Engineer: The target is an ESAT-6-like protein from Sphaerisporangium, possibly just one domain of it: MSQEQTSAQLPQIVESAKKTEAAHTLIGSIHTQLHGHVAELRAGWGGQSGMAFEAVYNEWSRELSNVLGELQGLAQKLHQVEARYRNTEADQEAVVKRVGGGLLTGNINA

The starting design is an 82-residue minibinder with three helices: EEEEEERRRRRRIRREIRELRELARRLKRESDDESDPELLEILEEFLEDFEELLSFGFGNAEAYAAIIDALAALLESYEERR

This is the structural model for those sequences.
Amino acid sequence: MSQEQTSAQLPQIVESAKKTEAAHTLIGSIHTQLHGHVAELRAGWGGQSGMAFEAVYNEWSRELSNVLGELQGLAQKLHQVEARYRNTEADQEAVVKRVGGGLLTGNINA
Amino acid sequence: EEEEEERRRRRRIRREIRELRELARRLKRESDDESDPELLEILEEFLEDFEELLSFGFGNAEAYAAIIDALAALLESYEERR
């Protein structure tokens, strides 16, 4: 019962981690492509307007890098939750064995 | 209220991106094959990727708008040179 509910929740946690990692990968790939596009644009786009564009892009790019770091951190947290669910299943099985033995031999606190 | 204002800004920005993509395509087609077709293609690709990032909702709308305004000025200067 409890282990079955934990087993059902584990796929949802794994799926969330996969979606987070996929978002991180996709956004990072687009960010890399944008860096290349900016370099090419600046080669053909000079003067103060080109410099102003690059300054605004660099500021935006720094914000995006922060978002990417947050996505990576989220993915790591989701994997930690996954590990806890797997360990909880193992711990609950060990407790059930210990409680079963204790209940039969005189442990009535449960 | 703030979240609704952000959604309105994002819709406006998406519309502006699409307008600039269309302008870049038009300028590329109507160009007399100057050295600029490659730059216009790069602008079109940048705007496509930028719109994709906007759809994920990352970053604030003003940062997107500032970049879009700079690209609009570039495309308008391109149009004037013709």

Where is the site?

Analyst: It runs along the target's helices and takes in a connecting loop. Every structure and outcome here comes from computational prediction, with no measurement of binding behind it.

Engineer: What happens on changing phenylalanine 46 to methionine, in the binder's second helix?

Analyst: The starting design has no reliable placement on the target, so Phe46 has no contacts to report. The mutant scores about the same. It too lacks a definite position, and the substitution is dropped.

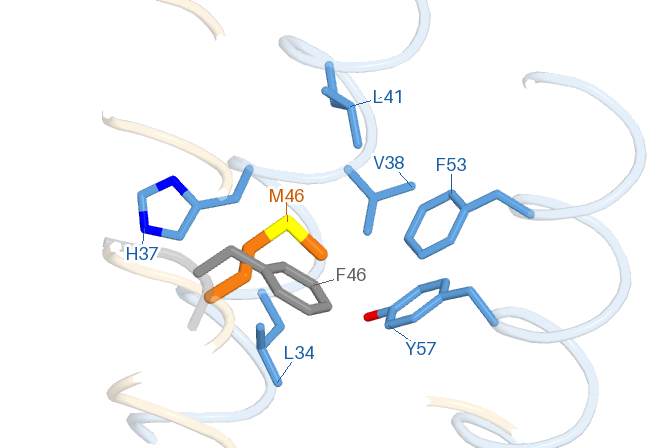
Phenylalanine 46 to methionine, with the old side chain gray, the new one orange, and target residues including Leu34, His37 and Phe53 blue. In every panel, a dashed line is a polar contact in that particular model; some don't hold up in repeat predictions, and the text doesn't count them.

Engineer: And leucine 53 to valine, on the same helix?

Analyst: Leu53 likewise has no assignable partners. The modelled interaction gets stronger, and this becomes the working design. The binder now settles into place, with its Val53 against the target's Ile30, Trp60 and Leu64. The shorter side chain probably fits this hydrophobic patch better.

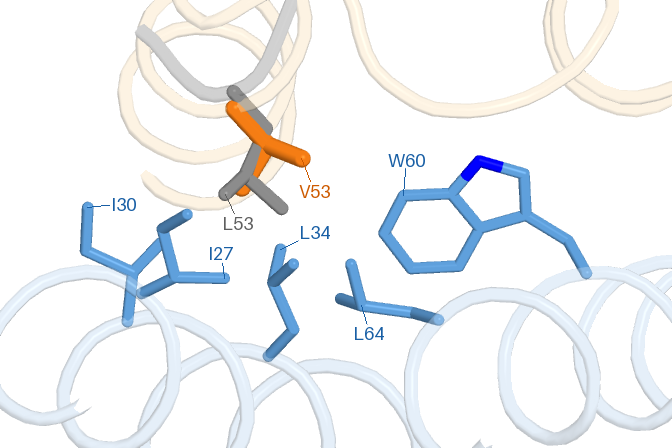
Leucine 53 to valine, with target Ile30, Trp60 and Leu64.

Engineer: What about phenylalanine 56 to arginine together with leucine 74 to arginine?

Analyst: Phe56, on the second helix, lies against target Leu26 and Ile27; Leu74, on the third, meets target Trp45. The mutant is predicted to bind far more weakly and cannot be placed reliably. Burying charge against nonpolar surfaces is probably costly, though the two effects cannot be separated.

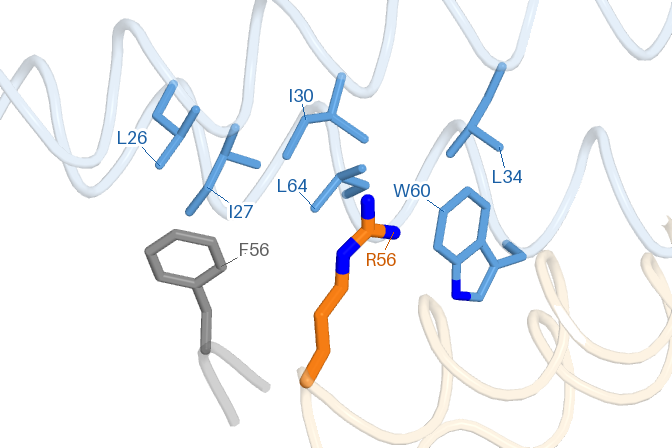
Phenylalanine 56 to arginine, overlaid on the earlier pose, with target Leu26 and Ile27.

Engineer: How does isoleucine 67 to glutamate fare?

Analyst: From the third helix, Ile67 contacts target Val56, Tyr57 and Trp60. The mutant scores far below the working design. No dependable arrangement remains, likely because a carboxylate gives up water here without finding a positive partner.

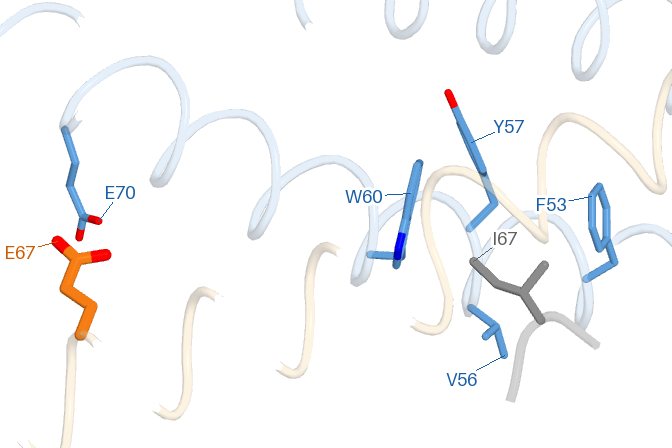
Isoleucine 67 to glutamate, overlaid on the earlier pose, with target Val56, Tyr57 and Trp60.

Engineer: And glutamate 45 to aspartate, in the second helix?

Analyst: Glu45 rests against target His37. Predicted affinity is essentially unchanged, so glutamate stays. Aspartate reaches the same histidine, suggesting that the extra length matters little.

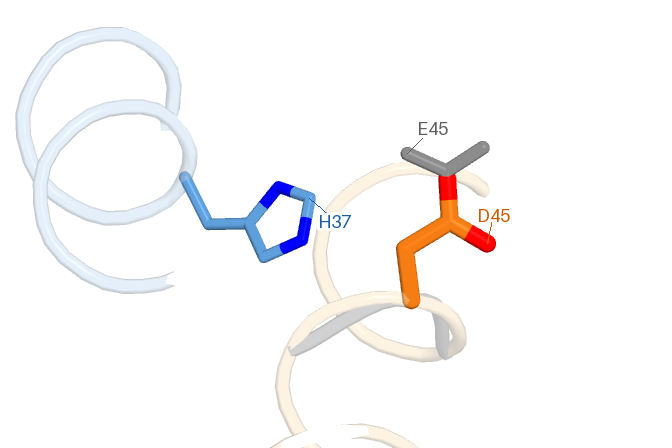
Glutamate 45 to aspartate, with target His37.

Engineer: What of phenylalanine 50 to leucine plus glutamate 52 to aspartate?

Analyst: Both sit on the second helix, Phe50 against target Trp60 and Glu52 against target Ile30. The pair is expected to reduce affinity. Leucine still meets Trp60, while aspartate only grazes Ile30. Lost aromatic surface, shorter reach or both could be responsible.

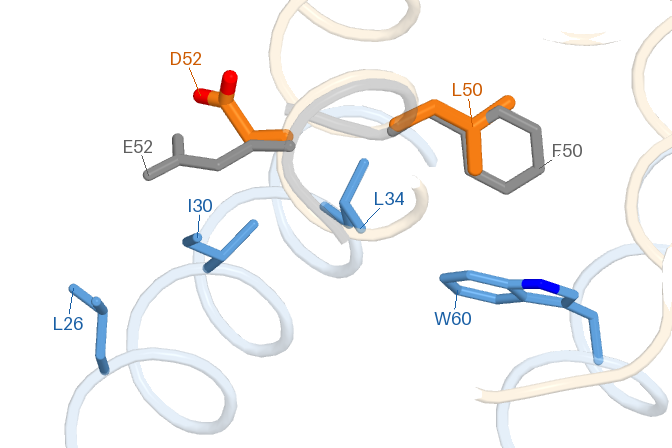
Phenylalanine 50 to leucine and glutamate 52 to aspartate, with target Ile30 and Trp60.

Engineer: What does aspartate 49 to tyrosine do?

Analyst: Asp49, also on the second helix, touches target Ile30 and Leu34 and hydrogen-bonds to His37. The modelled interaction gets much weaker. The binder's position becomes uncertain, perhaps because the bulky ring cannot fit where the small polar group sits.

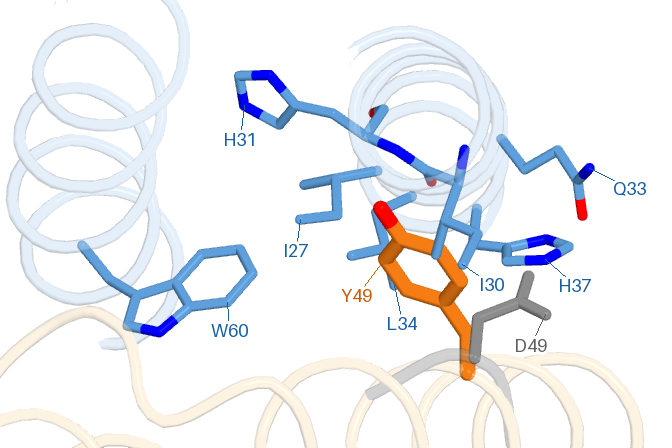
Aspartate 49 to tyrosine, overlaid on the earlier pose, with target Ile30, Leu34 and His37.

Engineer: And alanine 66 to arginine, in the third helix?

Analyst: Ala66 only brushes target Val56. This mutant is predicted to bind more tightly and becomes the working design. Arginine lies along Val56 and forms a salt bridge with target Glu59, so both its long stem and its charged tip plausibly help.

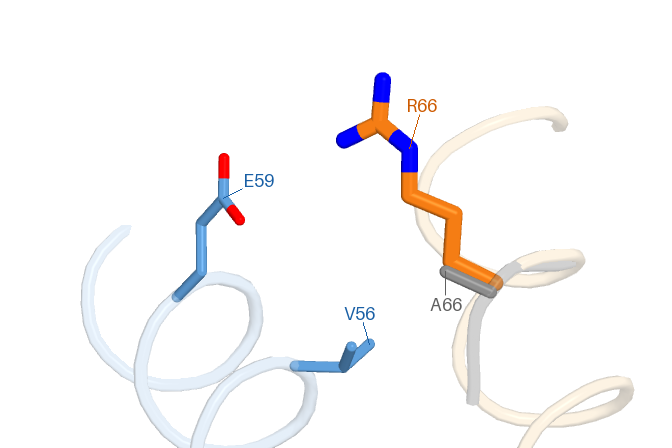
Alanine 66 to arginine, with target Val56 and Glu59.

Engineer: How about aspartate 49 to glutamate?

Analyst: Asp49 still meets target Ile30 and Leu34 and bonds to His37. The mutant scores level with the working design and is not kept. Glutamate preserves those contacts and reaches target Gln33, while binder Glu45 gains a hydrogen bond to His37. The additions bring no evident benefit.

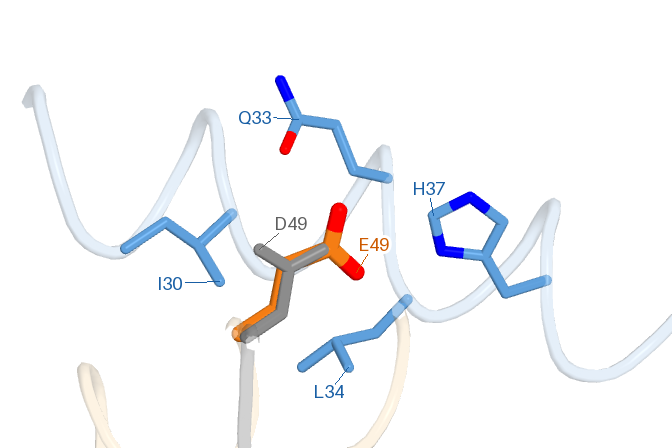
Aspartate 49 to glutamate, with target Ile30, Gln33, Leu34 and His37.

Engineer: And leucine 39 to tyrosine, in the second helix?

Analyst: Leu39 leans on target Leu41. The modelled interaction holds steady, and leucine stays. Tyrosine touches target Leu41 and Gly44 and hydrogen-bonds to the Leu41 backbone. This end of the site seems to accommodate a ring without rewarding it.

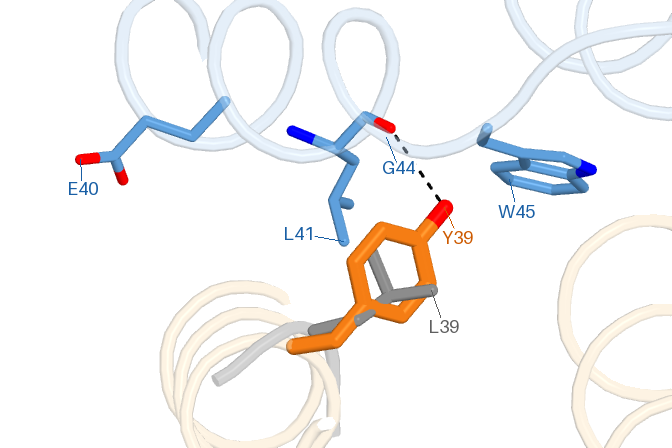
Leucine 39 to tyrosine, with target Leu41 and Gly44.

Engineer: What about aspartate 49 to asparagine?

Analyst: The aspartate's partners remain target Ile30, Leu34 and His37. Expected affinity is about the same, so the working design stands. Asparagine keeps these contacts, including the His37 hydrogen bond, and adds another to target Gln33. The negative charge therefore looks dispensable.

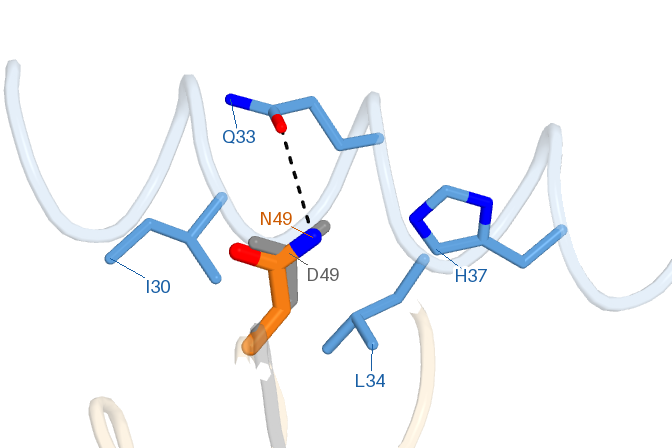
Aspartate 49 to asparagine, with target Gln33 and His37.

Engineer: What follows from phenylalanine 46 to histidine?

Analyst: In the working design, Phe46 nestles among target Leu34, His37, Val38, Leu41, Phe53 and Tyr57. The substitution is expected to reduce affinity sharply, and it leaves no trustworthy placement. Histidine is probably too small and polar for this largely hydrophobic pocket. The earlier methionine result says little, since that design has no stable placement to lose.

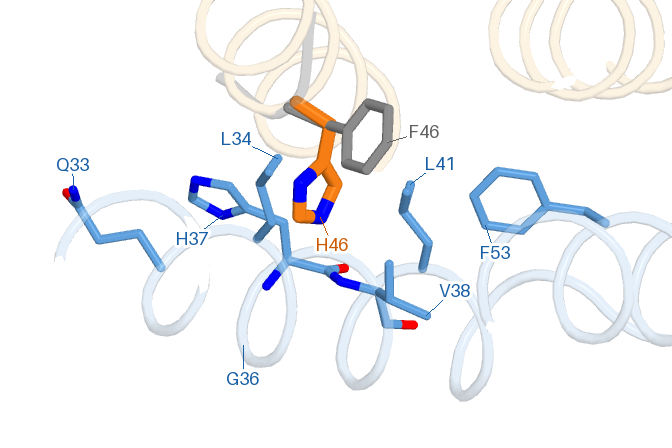
Phenylalanine 46 to histidine, overlaid on the earlier pose, with target Leu34, His37, Val38 and Phe53.

Engineer: And phenylalanine 56 to aspartate?

Analyst: Phe56 covers target Leu26 and Ile27. The mutant scores far below the working design. Aspartate retains only Ile27, and the likely cost is replacing a broad nonpolar cover with a small charged group.

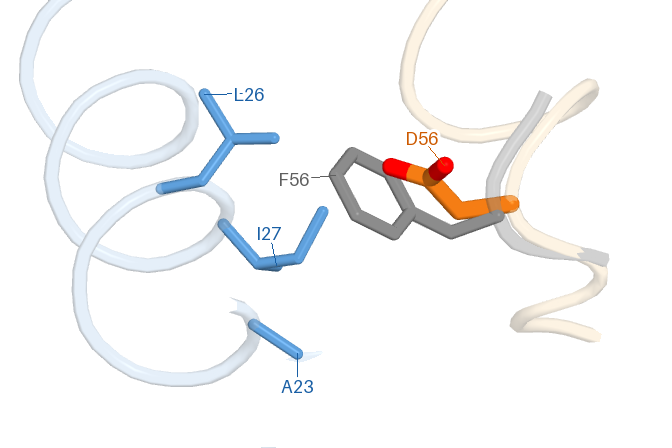
Phenylalanine 56 to aspartate, with target Ala23, Leu26 and Ile27.

Engineer: How does phenylalanine 50 to valine compare?

Analyst: Phe50 sits against target Trp60. The modelled interaction gets weaker. Valine still touches Trp60, but binder Val53 no longer does. Binder Asp49 gains a hydrogen bond to target Gln33, and binder Ala70 and Tyr78 pick up target Val56 and Trp45, respectively. These apparently cannot offset looser packing around Trp60.

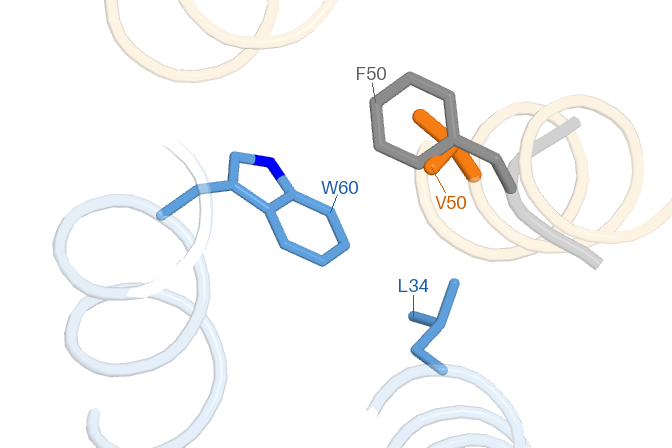
Phenylalanine 50 to valine, with target Leu34 and Trp60.

Engineer: What about isoleucine 42 to threonine, in the second helix?

Analyst: Ile42 contacts target His37, Glu40 and Leu41. The substitution is expected to enhance affinity and is carried forward. Threonine keeps those neighbours and hydrogen-bonds to Glu40, so its hydroxyl probably suits this partly polar spot.

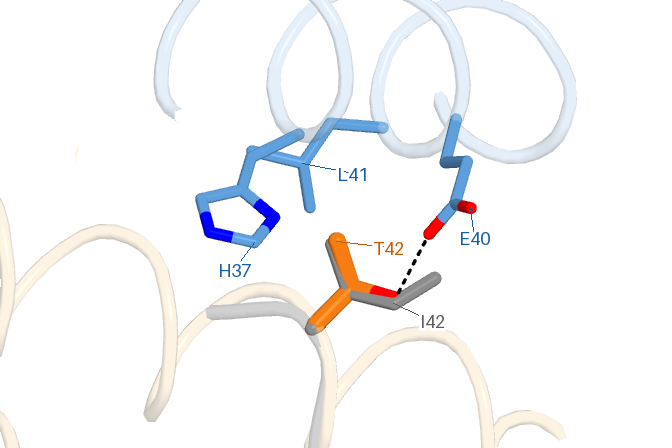
Isoleucine 42 to threonine, with target His37, Glu40 and Leu41.

Engineer: And leucine 74 to methionine with serine 77 to glutamate, both in the third helix?

Analyst: Leu74 touches target Trp45, while Ser77 has no consistent partner. The mutant scores above the working design and replaces it. Methionine spans target Trp45, Ser49 and Phe53, and glutamate hydrogen-bonds to Ser49. Binder Leu40 also gains target Trp45, while binder Phe46 loses target Leu41. Longer reach may help at both positions, but neither substitution can be credited alone.

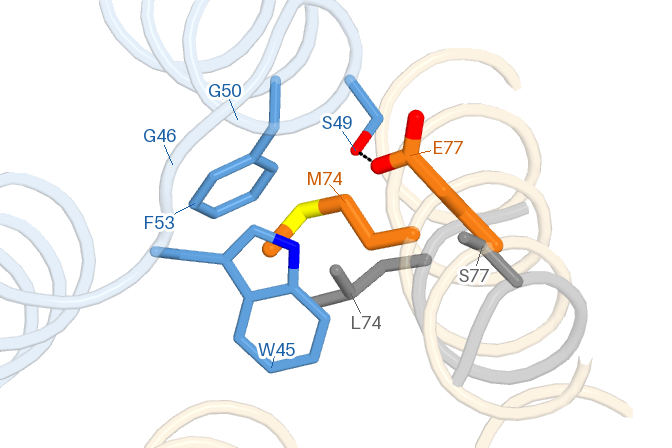
Leucine 74 to methionine and serine 77 to glutamate, with target Trp45, Ser49 and Phe53.

Engineer: What does alanine 61 to leucine do?

Analyst: Ala61, on the third helix, makes no lasting contact with the target. Predicted binding is much the same, and alanine stays. Leucine finds no partner either, which probably explains the result, although binder Ala63 now meets target Trp60 and binder Arg66 regains a lapsed contact with target Val56.

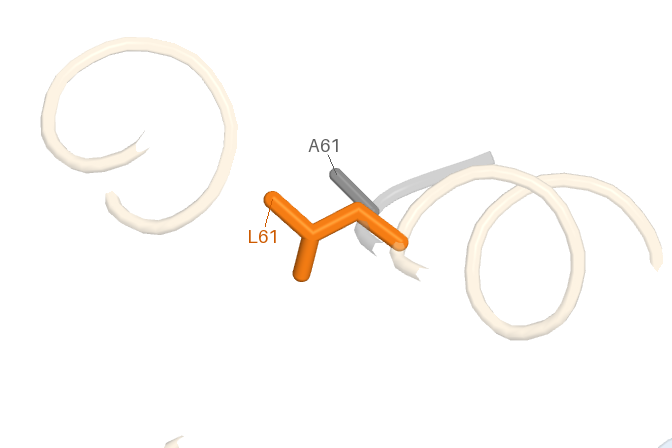
Alanine 61 to leucine, with no target residue near enough to draw.

Engineer: And glutamate 2 to serine?

Analyst: Glu2, on the first helix, does not engage the target. The mutant scores on a par with the working design and is set aside. Serine is equally uninvolved, as expected outside the interface.

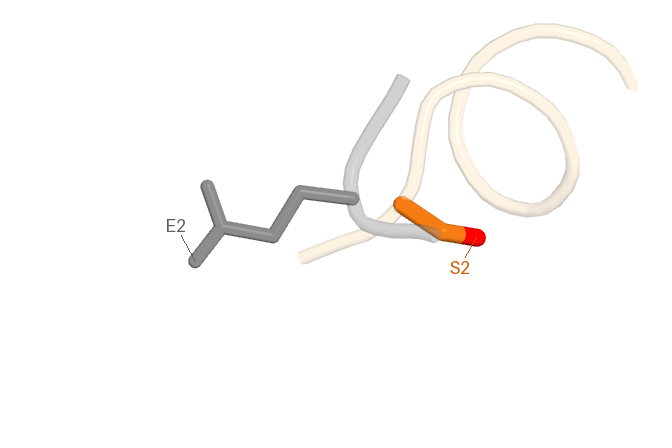
Glutamate 2 to serine, with no target residue close enough to show.

Engineer: What about valine 53 to phenylalanine with methionine 74 to isoleucine?

Analyst: Binder Val53 contacts target Ile30, Trp60 and Leu64, and binder Met74 contacts target Trp45, Ser49 and Phe53. The mutant is predicted to bind far more weakly. Both new residues keep those partners, and phenylalanine adds target Ile27, so the contacts do not explain the drop. Crowding by the ring or a poor fit of branched isoleucine is possible.

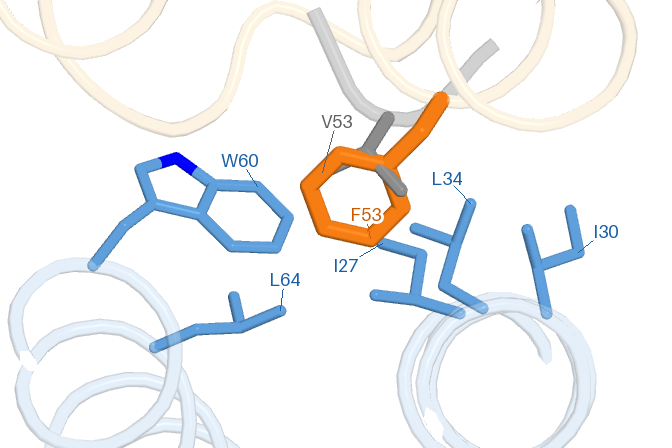
Valine 53 to phenylalanine, with target Ile27, Ile30, Trp60 and Leu64.

Engineer: Which design comes out best overall?

Analyst: This one: EEEEEERRRRRRIRREIRELRELARRLKRESDDESDPELLETLEEFLEDFEEVLSFGFGNAEAYARIIDALAAMLEEYEERR

It carries leucine 53 to valine, alanine 66 to arginine, isoleucine 42 to threonine, leucine 74 to methionine and serine 77 to glutamate. It scores far above the start, with a confidently predicted interface.

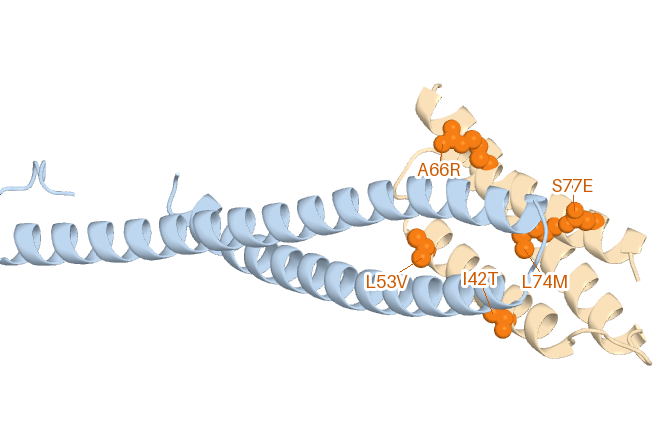
The final complex, with the target pale blue, the binder pale orange and side chains that differ from the start as orange spheres.

Engineer: So what does this target want from a binder?

Analyst: The predictions favor a hydrophobic face built from the binder's second and third helices. Phenylalanines suit position 46, in the pocket by target Leu34 and Phe53; position 50, against target Trp60; and position 56, over target Leu26 and Ile27. Compact Val53 and nonpolar Ile67 add to the binder's packing around that tryptophan. Binder Leu39, Leu40, Leu43, Met74 and Tyr78 surround target Trp45, and binder Phe58 reaches target Ile27, Val67 and Leu71 from a loop, though several of these positions are untested.

Around that core, the predictions favor matched polar groups: threonine at 42 for target Glu40, aspartate, asparagine or glutamate at 49 for target His37, and glutamate at 77 for target Ser49, paired with methionine at 74. Arginine is favored at 66, although its salt bridge to target Glu59 is not among the final design's contacts.

They argue against charged or polar groups at binder positions 46, 56 and 67, a smaller side chain at 50, a bulky ring at 49 and, less certainly, extra bulk at 53.